The target was a STAS domain-containing protein from Stutzerimonas, with this sequence: MSEVNKRTCVPLEGPLTIYTAADSKAALLPLIQPELELEFDLTLVDEVDCAGLQLLILAGREAKRLGGQLILTHHSPAVIAALELSGLGSVLGNPSANGQLAGEAS

The starting design was a 69-residue minibinder: QISLEEYADEFFDELTEKVGIEKLSGKTKKILYALKKLLIHFLKKNKKPDEKALQQNIEIAIEMIKAMD

The two are predicted to dock like this:
């Protein structure tokens, strides 16, 4: 009975591409826990391709399956461009939707 | 001539054959086609991935699909 309602923020670093996605999966998926609000900070994600988006979709579905949530924040320009090109912003958190919350600060 | 598009087609053909495209929801199919577009754009800017990277990406895609359906 240590805690409830946890939120963990994990900064992702470097490219999420076909060459790194397997290593990223091995590092990131174990962090998904039951009922955990897990945040991926995307500030340092400087390149993303379809493998990267596949990994993020997988992680989001796993978090939801366990009764938790995956939150993506600080979408880098590379991530924004990939979401716009693919049209998958609604699946992974549209930067505009996230920006509505940030609009209170600016 | 458009060998990059044929590469992407082969990748997604192999993926859909392994998971059974007819078993997938319409939403999942739309996501897969969106990712195919991204792969094609990635290939236009970069070298084709080698076979090892391709197989690892297929495995991740299969896990993603199982998590969606």
């Amino acid at each position: 009975m240590s805690e409830v309602n946890k939120r963990t923020c994990v900064p992702l670093e470097g490219p999420l591409t076909i060459y790194t996605a397997a290593d990223s999966k091995a590092a990131l998926l174990p962090l998904i826990q039951p009922e955990l609000e897990l945040e991926f900070d995307l500030t340092l994600v400087d390149e993303v391709d379809c493998a990267g988006l596949q990994l993020l979709i997988l992680a989001g579905r796993e978090a939801k399956r366990l009764g938790g949530q995956l939150i993506l924040t600080h979408h880098s320009p590379a991530v924004i461009a990939a979401l716009e090109l693919s049209g998958l912003g609604s699946v992974l958190g549209n930067p505009s939707a996230n920006g509505q919350l940030a609009g209170e600060a600016s | 001539q458009i060998s990059l598009e044929e590469y992407a087609d082969e990748f997604f053909d192999e993926l859909t054959e392994k998971v059974g495209i007819e078993k997938l929801s319409g939403k999942t199919k739309k996501i897969l086609y969106a990712l195919k577009k991204l792969l094609i754009h990635f290939l236009k800017k970069n070298k084709k991935p080698d076979e090892k990277a391709l197989q690892q990406n297929i495995e991740i895609a299969i896990e993603m699909i199982k998590a969606m359906d």

The site was mostly helical. It included a largely nonpolar patch made of the target's C50, L53, I57, L85, L88 and V91, with polar Q54 and S86 alongside. The target's loops contributed I18, Y19 and D49, and its K25 and R61 added positive charge. The binder laid helix 2 across the nonpolar patch, while helix 3 ran from the target's I18 toward its R61.

All structures here were modelled, so every effect on binding should be read as a prediction and never as a measurement. Mutations were always in the binder, and each mutant was built on and compared with the baseline, the best design up to that point.

## Mutant 1: A34I+A53I

Two alanines became isoleucines. A34, in helix 2, had rested against the target's S86 and L88, and A53, in helix 3, against its I18 and Y19. Computed binding went down, and the starting design remained the baseline.

Both isoleucines kept the same partners, and binder N57 gained a hydrogen bond to the backbone of target I18. However, N57 left target A51, and binder L38 left target D49 and A82. Added bulk may have shifted how the helices sat, though neither mutation could be blamed alone.

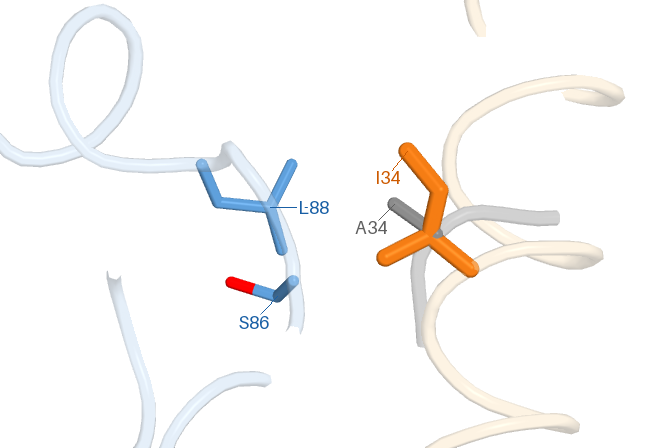
A34I is shown with target S86 and L88; in the close-ups, the old side chain is gray, the new one orange and the target's residues blue. Each close-up shows one of several predicted models, with close polar atoms joined by dashes; the text goes by what most predictions agree on, which may be fewer bonds.

## Mutant 2: F11I+L39M

F11, in helix 1, had only grazed target Q54, while L39, in helix 2, had leaned on target C50. The modelled interaction got stronger, and this mutant became the baseline.

M39 stayed against the cysteine, and I11 made no lasting contact with the target. Flexible methionine may have fitted better than leucine, or I11 may have helped from within the binder. The contacts did not settle which.

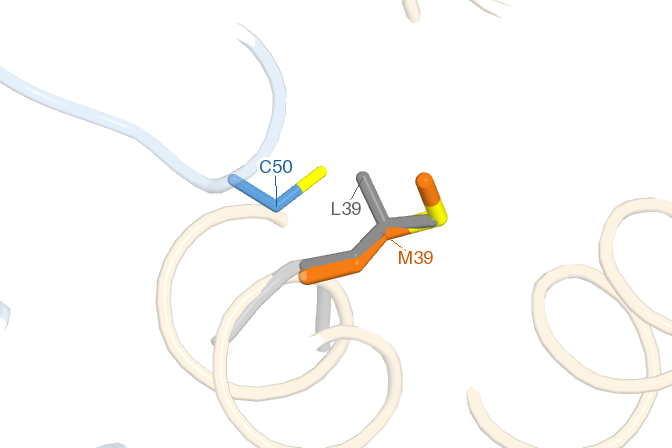
L39M is shown beside target C50.

## Mutant 3: A34I+N57H

A34 had sat against target S86 and L88. N57, in helix 3, had touched target I18 and A51 and hydrogen-bonded to target Q54. The pair was predicted to impair binding severely and was dropped.

H57 kept those interactions and also pressed against Q54. I34 kept its partners, but binder L38 again lost target A82. With so little lost, the contacts hardly explained the size of the drop, although both larger side chains may have crowded closely fitted spots.

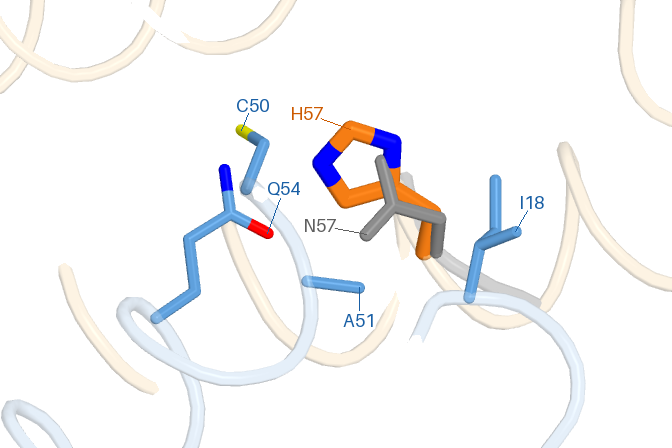
N57H is shown among target I18, C50, A51 and Q54.

## Mutant 4: F12Y+K37P+M64V+M68I

F12, in helix 1, had brushed target Q54, and K37, in helix 2, had brushed target S86. In helix 3, M64 had covered target Q54, I57 and L58, and M68 had met target I57 and R61. Computed binding fell sharply, so the baseline stood.

Y12 and P37 made only faint contact. V64 kept its partners, but I68 no longer reached target I57. Binder L35 picked up target L53, while A34 lost target S86 and N57 lost its hydrogen bond to target Q54. Proline lacks the backbone NH that a helix needs, so P37 plausibly distorted helix 2. The shorter, branched replacements for methionine may have added to the cost.

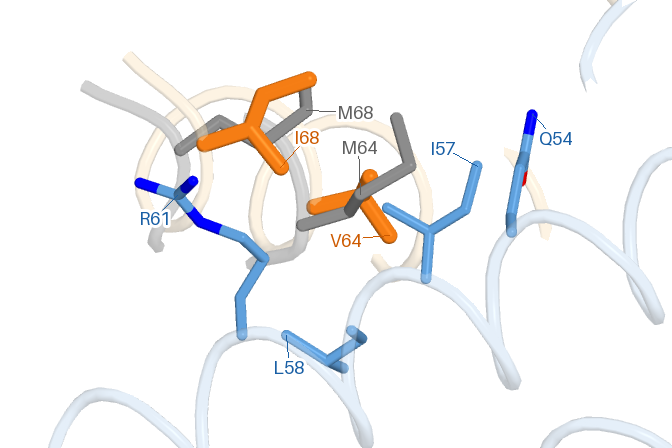
M64V and M68I are shown with target Q54, I57, L58 and R61.

## Mutant 5: K47Y+L54K

Both residues had been marginal: K47, in a loop, had skimmed target Y19, and L54, in helix 3, had skimmed target I18. The modelled interaction became much weaker, and neither mutation was kept.

Y47 did engage target I18, Y19 and D49, with a hydrogen bond to D49, while K54 stayed marginal. Yet binder A53 lost target Y19, and binder N57 lost target A51. The tyrosine may have displaced helix 3 from the target's loop, or the leucine may have been supporting the binder's own fold.

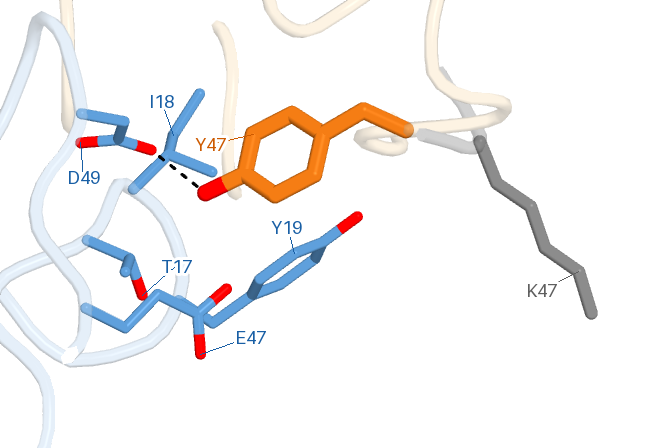
K47Y is shown with target T17, I18, Y19, E47 and D49.

## Mutant 6: F12Y+L38M+N57D+M64P

F12 had been at the fringe of target Q54, but the other three were central. L38 had nestled among target D49, C50, L53, A82 and L85. N57 had touched target I18 and A51 and hydrogen-bonded to Q54, and M64 had lain across target Q54, I57 and L58. These mutations were predicted to weaken binding greatly and were discarded.

The binder could not be placed reliably, so no new contacts could be read. A proline within helix 3 was a likely culprit, and a negative charge at position 57 may also have been costly.

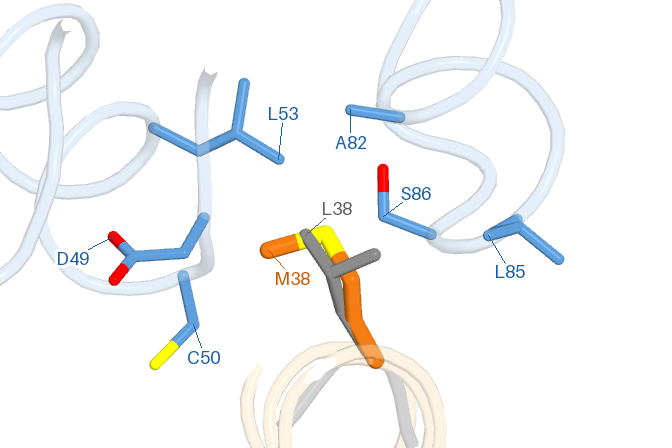
L38M is shown with target D49, C50, L53, A82, L85 and S86.

## Mutant 7: L35F+D50T+E63H+A67S

L35, in helix 2, had contacted target C50, Q54 and L88, and the binder's loop residue D50 had grazed target Y19. In helix 3, E63 had formed a salt bridge with target K25 and touched target L58, while A67 had met target R61. Computed binding declined, leaving mutant 2 as the baseline.

F35 additionally reached target L53 and I57, and T50 stayed peripheral. H63 traded the salt bridge for a hydrogen bond, and S67 made a backbone hydrogen bond with target R61. Meanwhile, binder A34 lost target S86, and L38 lost target D49 and A82. The larger ring at 35 may have propped up helix 2 at its neighbours' expense.

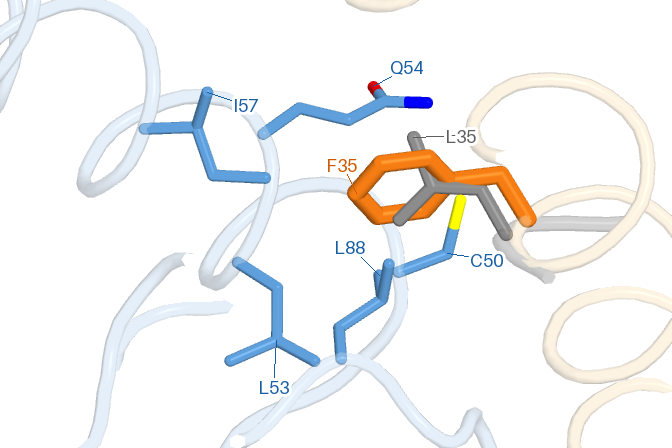
L35F is shown with target C50, L53, Q54, I57 and L88.

## Mutant 8: K27E+E63D

K27, in helix 2, had placed a positive charge near target R61, and E63 had paired with target K25 and touched target L58. The modelled interaction was essentially unchanged, and the baseline was retained.

The shorter D63 preserved both contacts, while E27 found no steady partner. Removing the like-charge pairing apparently brought little here, unless shortening residue 63 offset it.

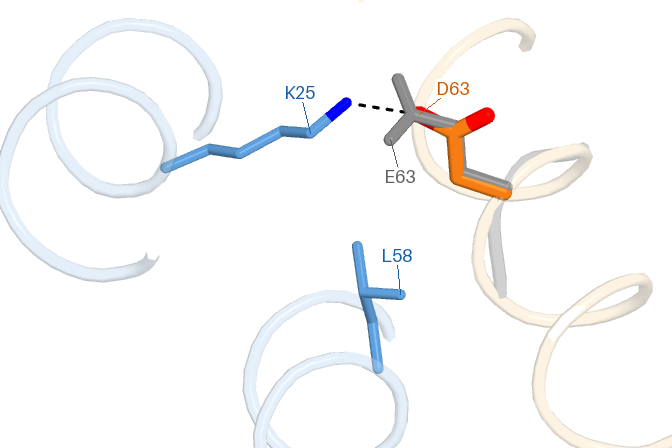
E63D is shown with target K25 and L58.

## Mutant 9: K27E+I31V+M39F+A53I

In helix 2, K27 had been near target R61, I31 had lain on target L88 and V91, and M39 had touched target C50. A53 had rested on target Y19. This combination was predicted to improve binding, and it became the new baseline.

This time E27 formed a salt bridge with target R61. V31 and F39 kept their predecessors' partners, and I53 settled against target I18. Binder F42 moved from target D49 to I18 and Y19, N57 gained a hydrogen bond to the backbone of target I18, and L38 gave up target D49 and A82.

The charge pair and closer fit around I18 probably helped, but the credit belonged to the set. K27E and A53I had each appeared earlier without a gain, and L38 had lost the same contacts in poorer mutants.

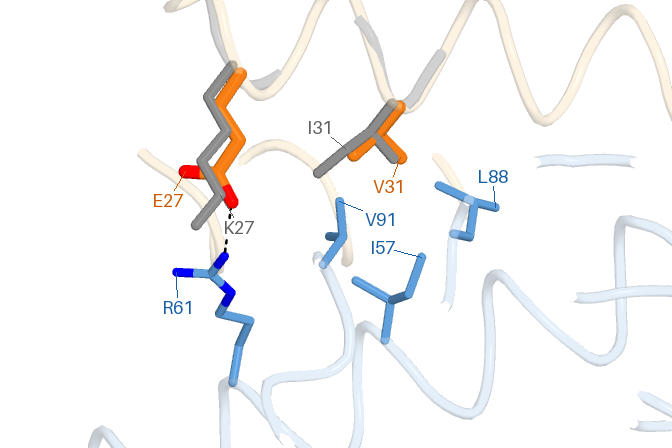
I31V and K27E are shown with target I57, R61, L88 and V91.

## Mutant 10: V31R+F39M

V31 had sat on target L88 and V91, and F39 on target C50. Computed binding dropped steeply, so mutant 9 stayed in place.

Both new residues kept those partners, and binder L38 and F42 returned to target D49. But E27 lost its salt bridge to target R61, F42 left target I18, and N57 lost a backbone hydrogen bond with target Q54. Since methionine at 39 had served in an earlier baseline, arginine was the likelier main cause: it brought a long, positive side chain onto a nonpolar patch.

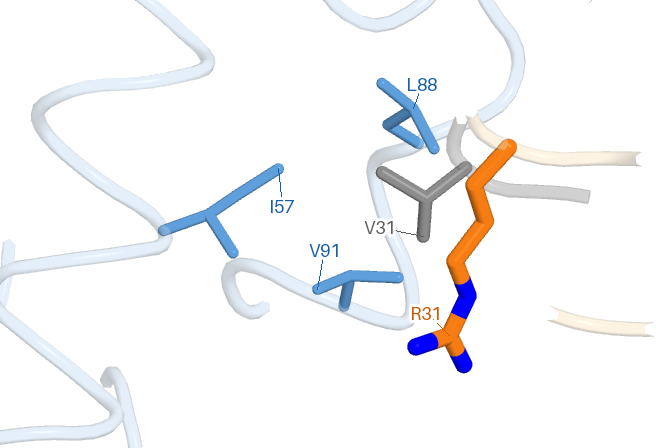
V31R is shown with target I57, L88 and V91.

## Mutant 11: L15V+K37R

L15, in helix 1, had made no consistent target contact, and K37 had just brushed target L85 and S86. Predicted binding held about level, and the mutations were not carried forward.

Neither new residue engaged the target. Binder L38 lost target S86 and M68 lost target R61, at no evident cost. Positions 15 and 37 seemed peripheral enough to accept conservative swaps.

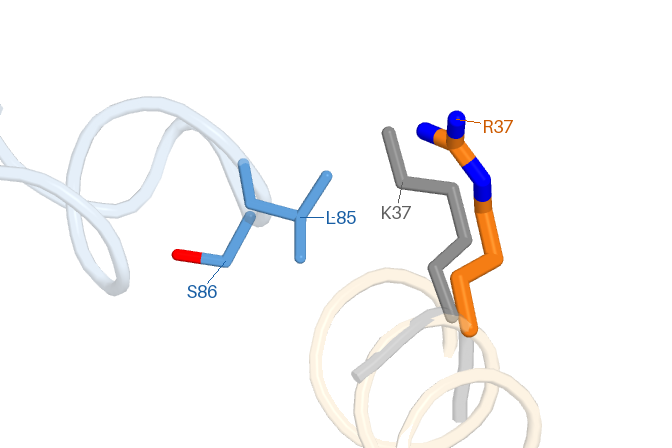
K37R is shown near target L85 and S86.

## Mutant 12: K37I+F39L

K37 had been at the edge of target L85 and S86, and F39 had pressed on target C50. The modelled interaction got weaker, and the baseline did not change.

I37 stayed clear of the target, L39 still touched target C50, and binder F42 regained target D49. Because arginine at 37 had been tolerated, the loss more likely came from leucine covering the cysteine less well than the aromatic ring. Isoleucine at 37 could not be ruled out.

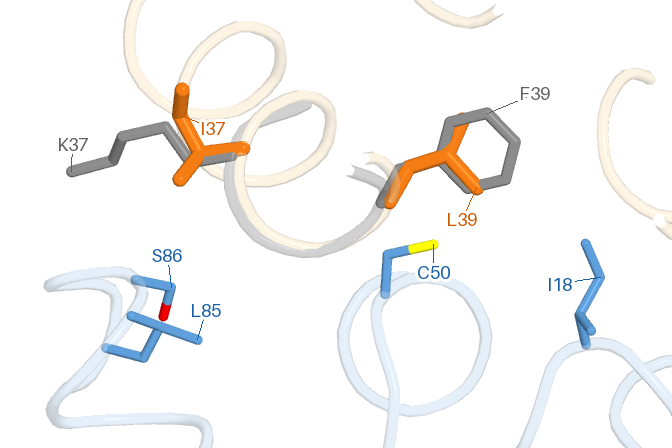
F39L and K37I are shown with target I18, C50, L85 and S86.

## Mutant 13: K37M+E63L

K37 had lightly touched target L85 and S86, while E63 had bridged to target K25 and contacted target L58. Computed binding scarcely moved, and the baseline was kept.

M37 made no stable contact, and L63 kept target L58 but could not form the salt bridge. That charge pair was apparently dispensable, perhaps because water competed for it or because leucine's nonpolar contact compensated.

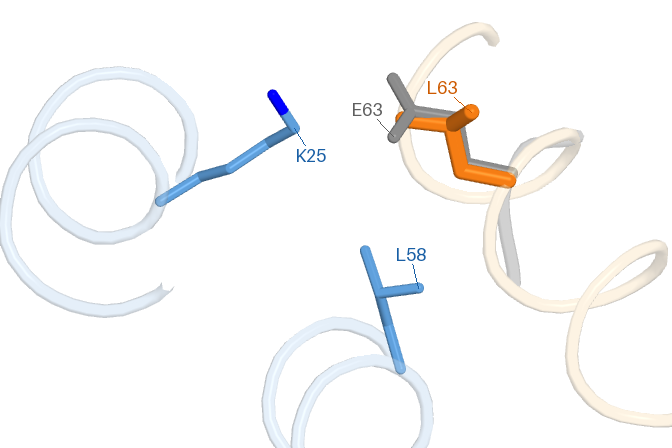
E63L is shown with target K25 and L58.

## Mutant 14: A61G+A67L

Both alanines were in helix 3, where A61 had grazed target Q54 and A67 had touched target R61. Computed binding went up, making this mutant the baseline.

G61 remained marginal, whereas L67 spread across target L58, R61 and E62. Arginine and glutamate have nonpolar stems, which a leucine can cover along with a neighbouring leucine. That broader contact was the likeliest source of the gain, although L67 was not tested without G61.

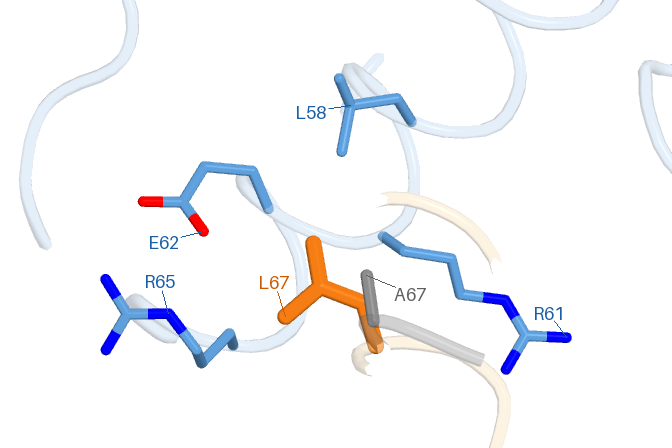
A67L is shown with target L58, R61, E62 and R65.

## Mutant 15: L38Y+E63Q

L38 had fitted among target C50, L53, L85 and S86, and E63 had still held target K25 and L58. The pair was predicted to leave binding about the same and was not adopted.

Y38 kept the leucine's partners, added target D49 and A82, and hydrogen-bonded to the backbone of target V48. Q63 replaced the salt bridge with a hydrogen bond, and binder A34 lost target S86. There seemed to be room for tyrosine, but the cost of taking its hydroxyl out of water may have cancelled the gains.

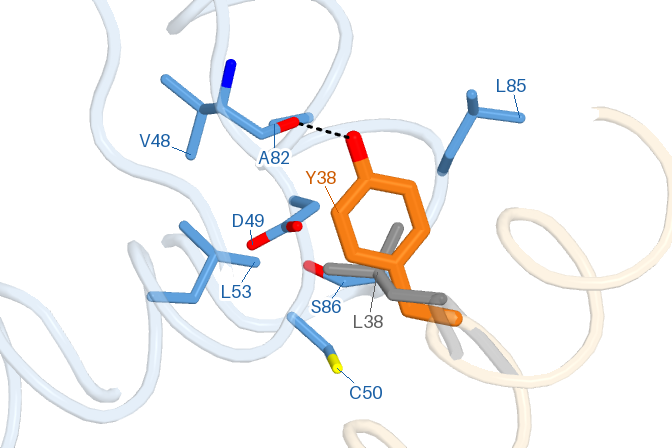
L38Y is shown with target V48, D49, C50, L53, A82, L85 and S86.

## Mutant 16: V31W+F39W+N57S+L67W

V31 had touched target L88, F39 target C50, and L67 target L58, R61 and E62. N57 had lain against target I18, hydrogen-bonding to its backbone, and had made a backbone hydrogen bond with target Q54. The modelled interaction was far weaker, and the mutant was set aside.

No trustworthy binding arrangement emerged. Three tryptophans may have overfilled the interface, and serine was probably too short to replace the asparagine, but these effects could not be separated.

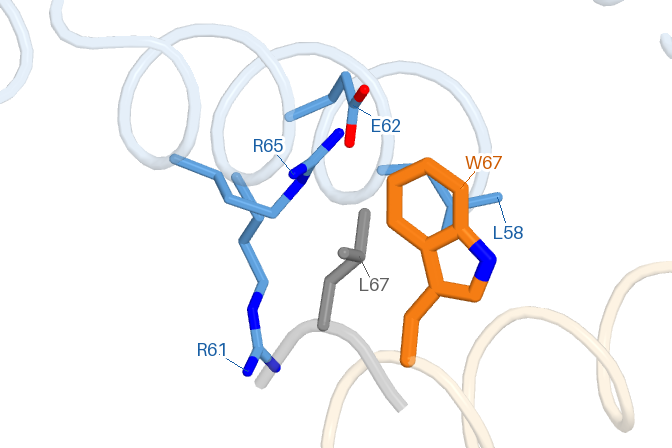
L67W is shown with target L58, R61, E62 and R65.

## The final design

Mutant 14 was the best overall: QISLEEYADEIFDELTEKVGIEKLSGETKKVLYALKKLFIHFLKKNKKPDEKILQQNIEIGIEMIKLMD

It differed from the start by F11I+K27E+I31V+L39F+A53I+A61G+A67L. Its predicted binding was far stronger, and its interface was modelled with confidence.

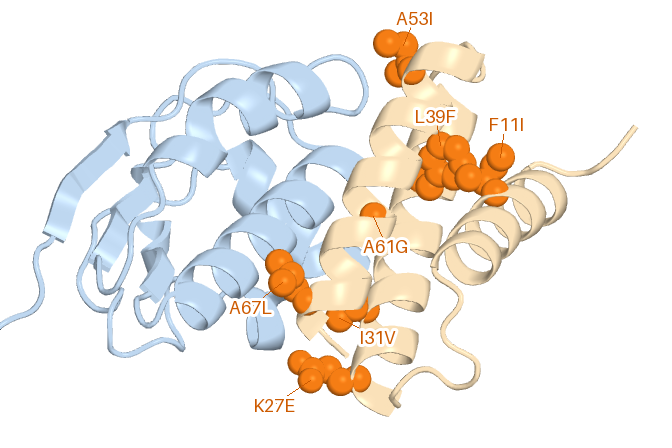
The whole final complex is shown with the target pale blue, the binder pale orange and the side chains that differ from the start as orange spheres.

## What this target wanted

The predictions favored a closely fitted, mostly nonpolar face on binder helix 2. That meant a modest hydrophobic residue at 31 and alanine at 34 against target L88, leucine at 35, leucine or tyrosine at 38 beside target L53 and L85, and phenylalanine at 39 over target C50. Binder F42, P49 and I53 gathered around target I18, and asparagine at 57 hydrogen-bonded to its backbone.

Further along helix 3, the favored designs used I60, M64 and L67 to cover the target from A21 and Q54 to L58 and R61. Glutamate at 27 complemented target R61, though it accompanied a gain only when the salt bridge formed. Binder position 63 accepted acidic, neutral polar or nonpolar side chains, and 37 accepted arginine or methionine.

The predictions disfavored mutants with proline inside the contacting helices, arginine at 31, extra bulk at 34 or 35, a replacement for N57, or several tryptophans at once. Because mutations always came in groups, each of these warnings was an inference. Added contacts alone did not reliably raise computed binding, and a larger side chain looked most useful where it reached new surface without displacing its neighbours.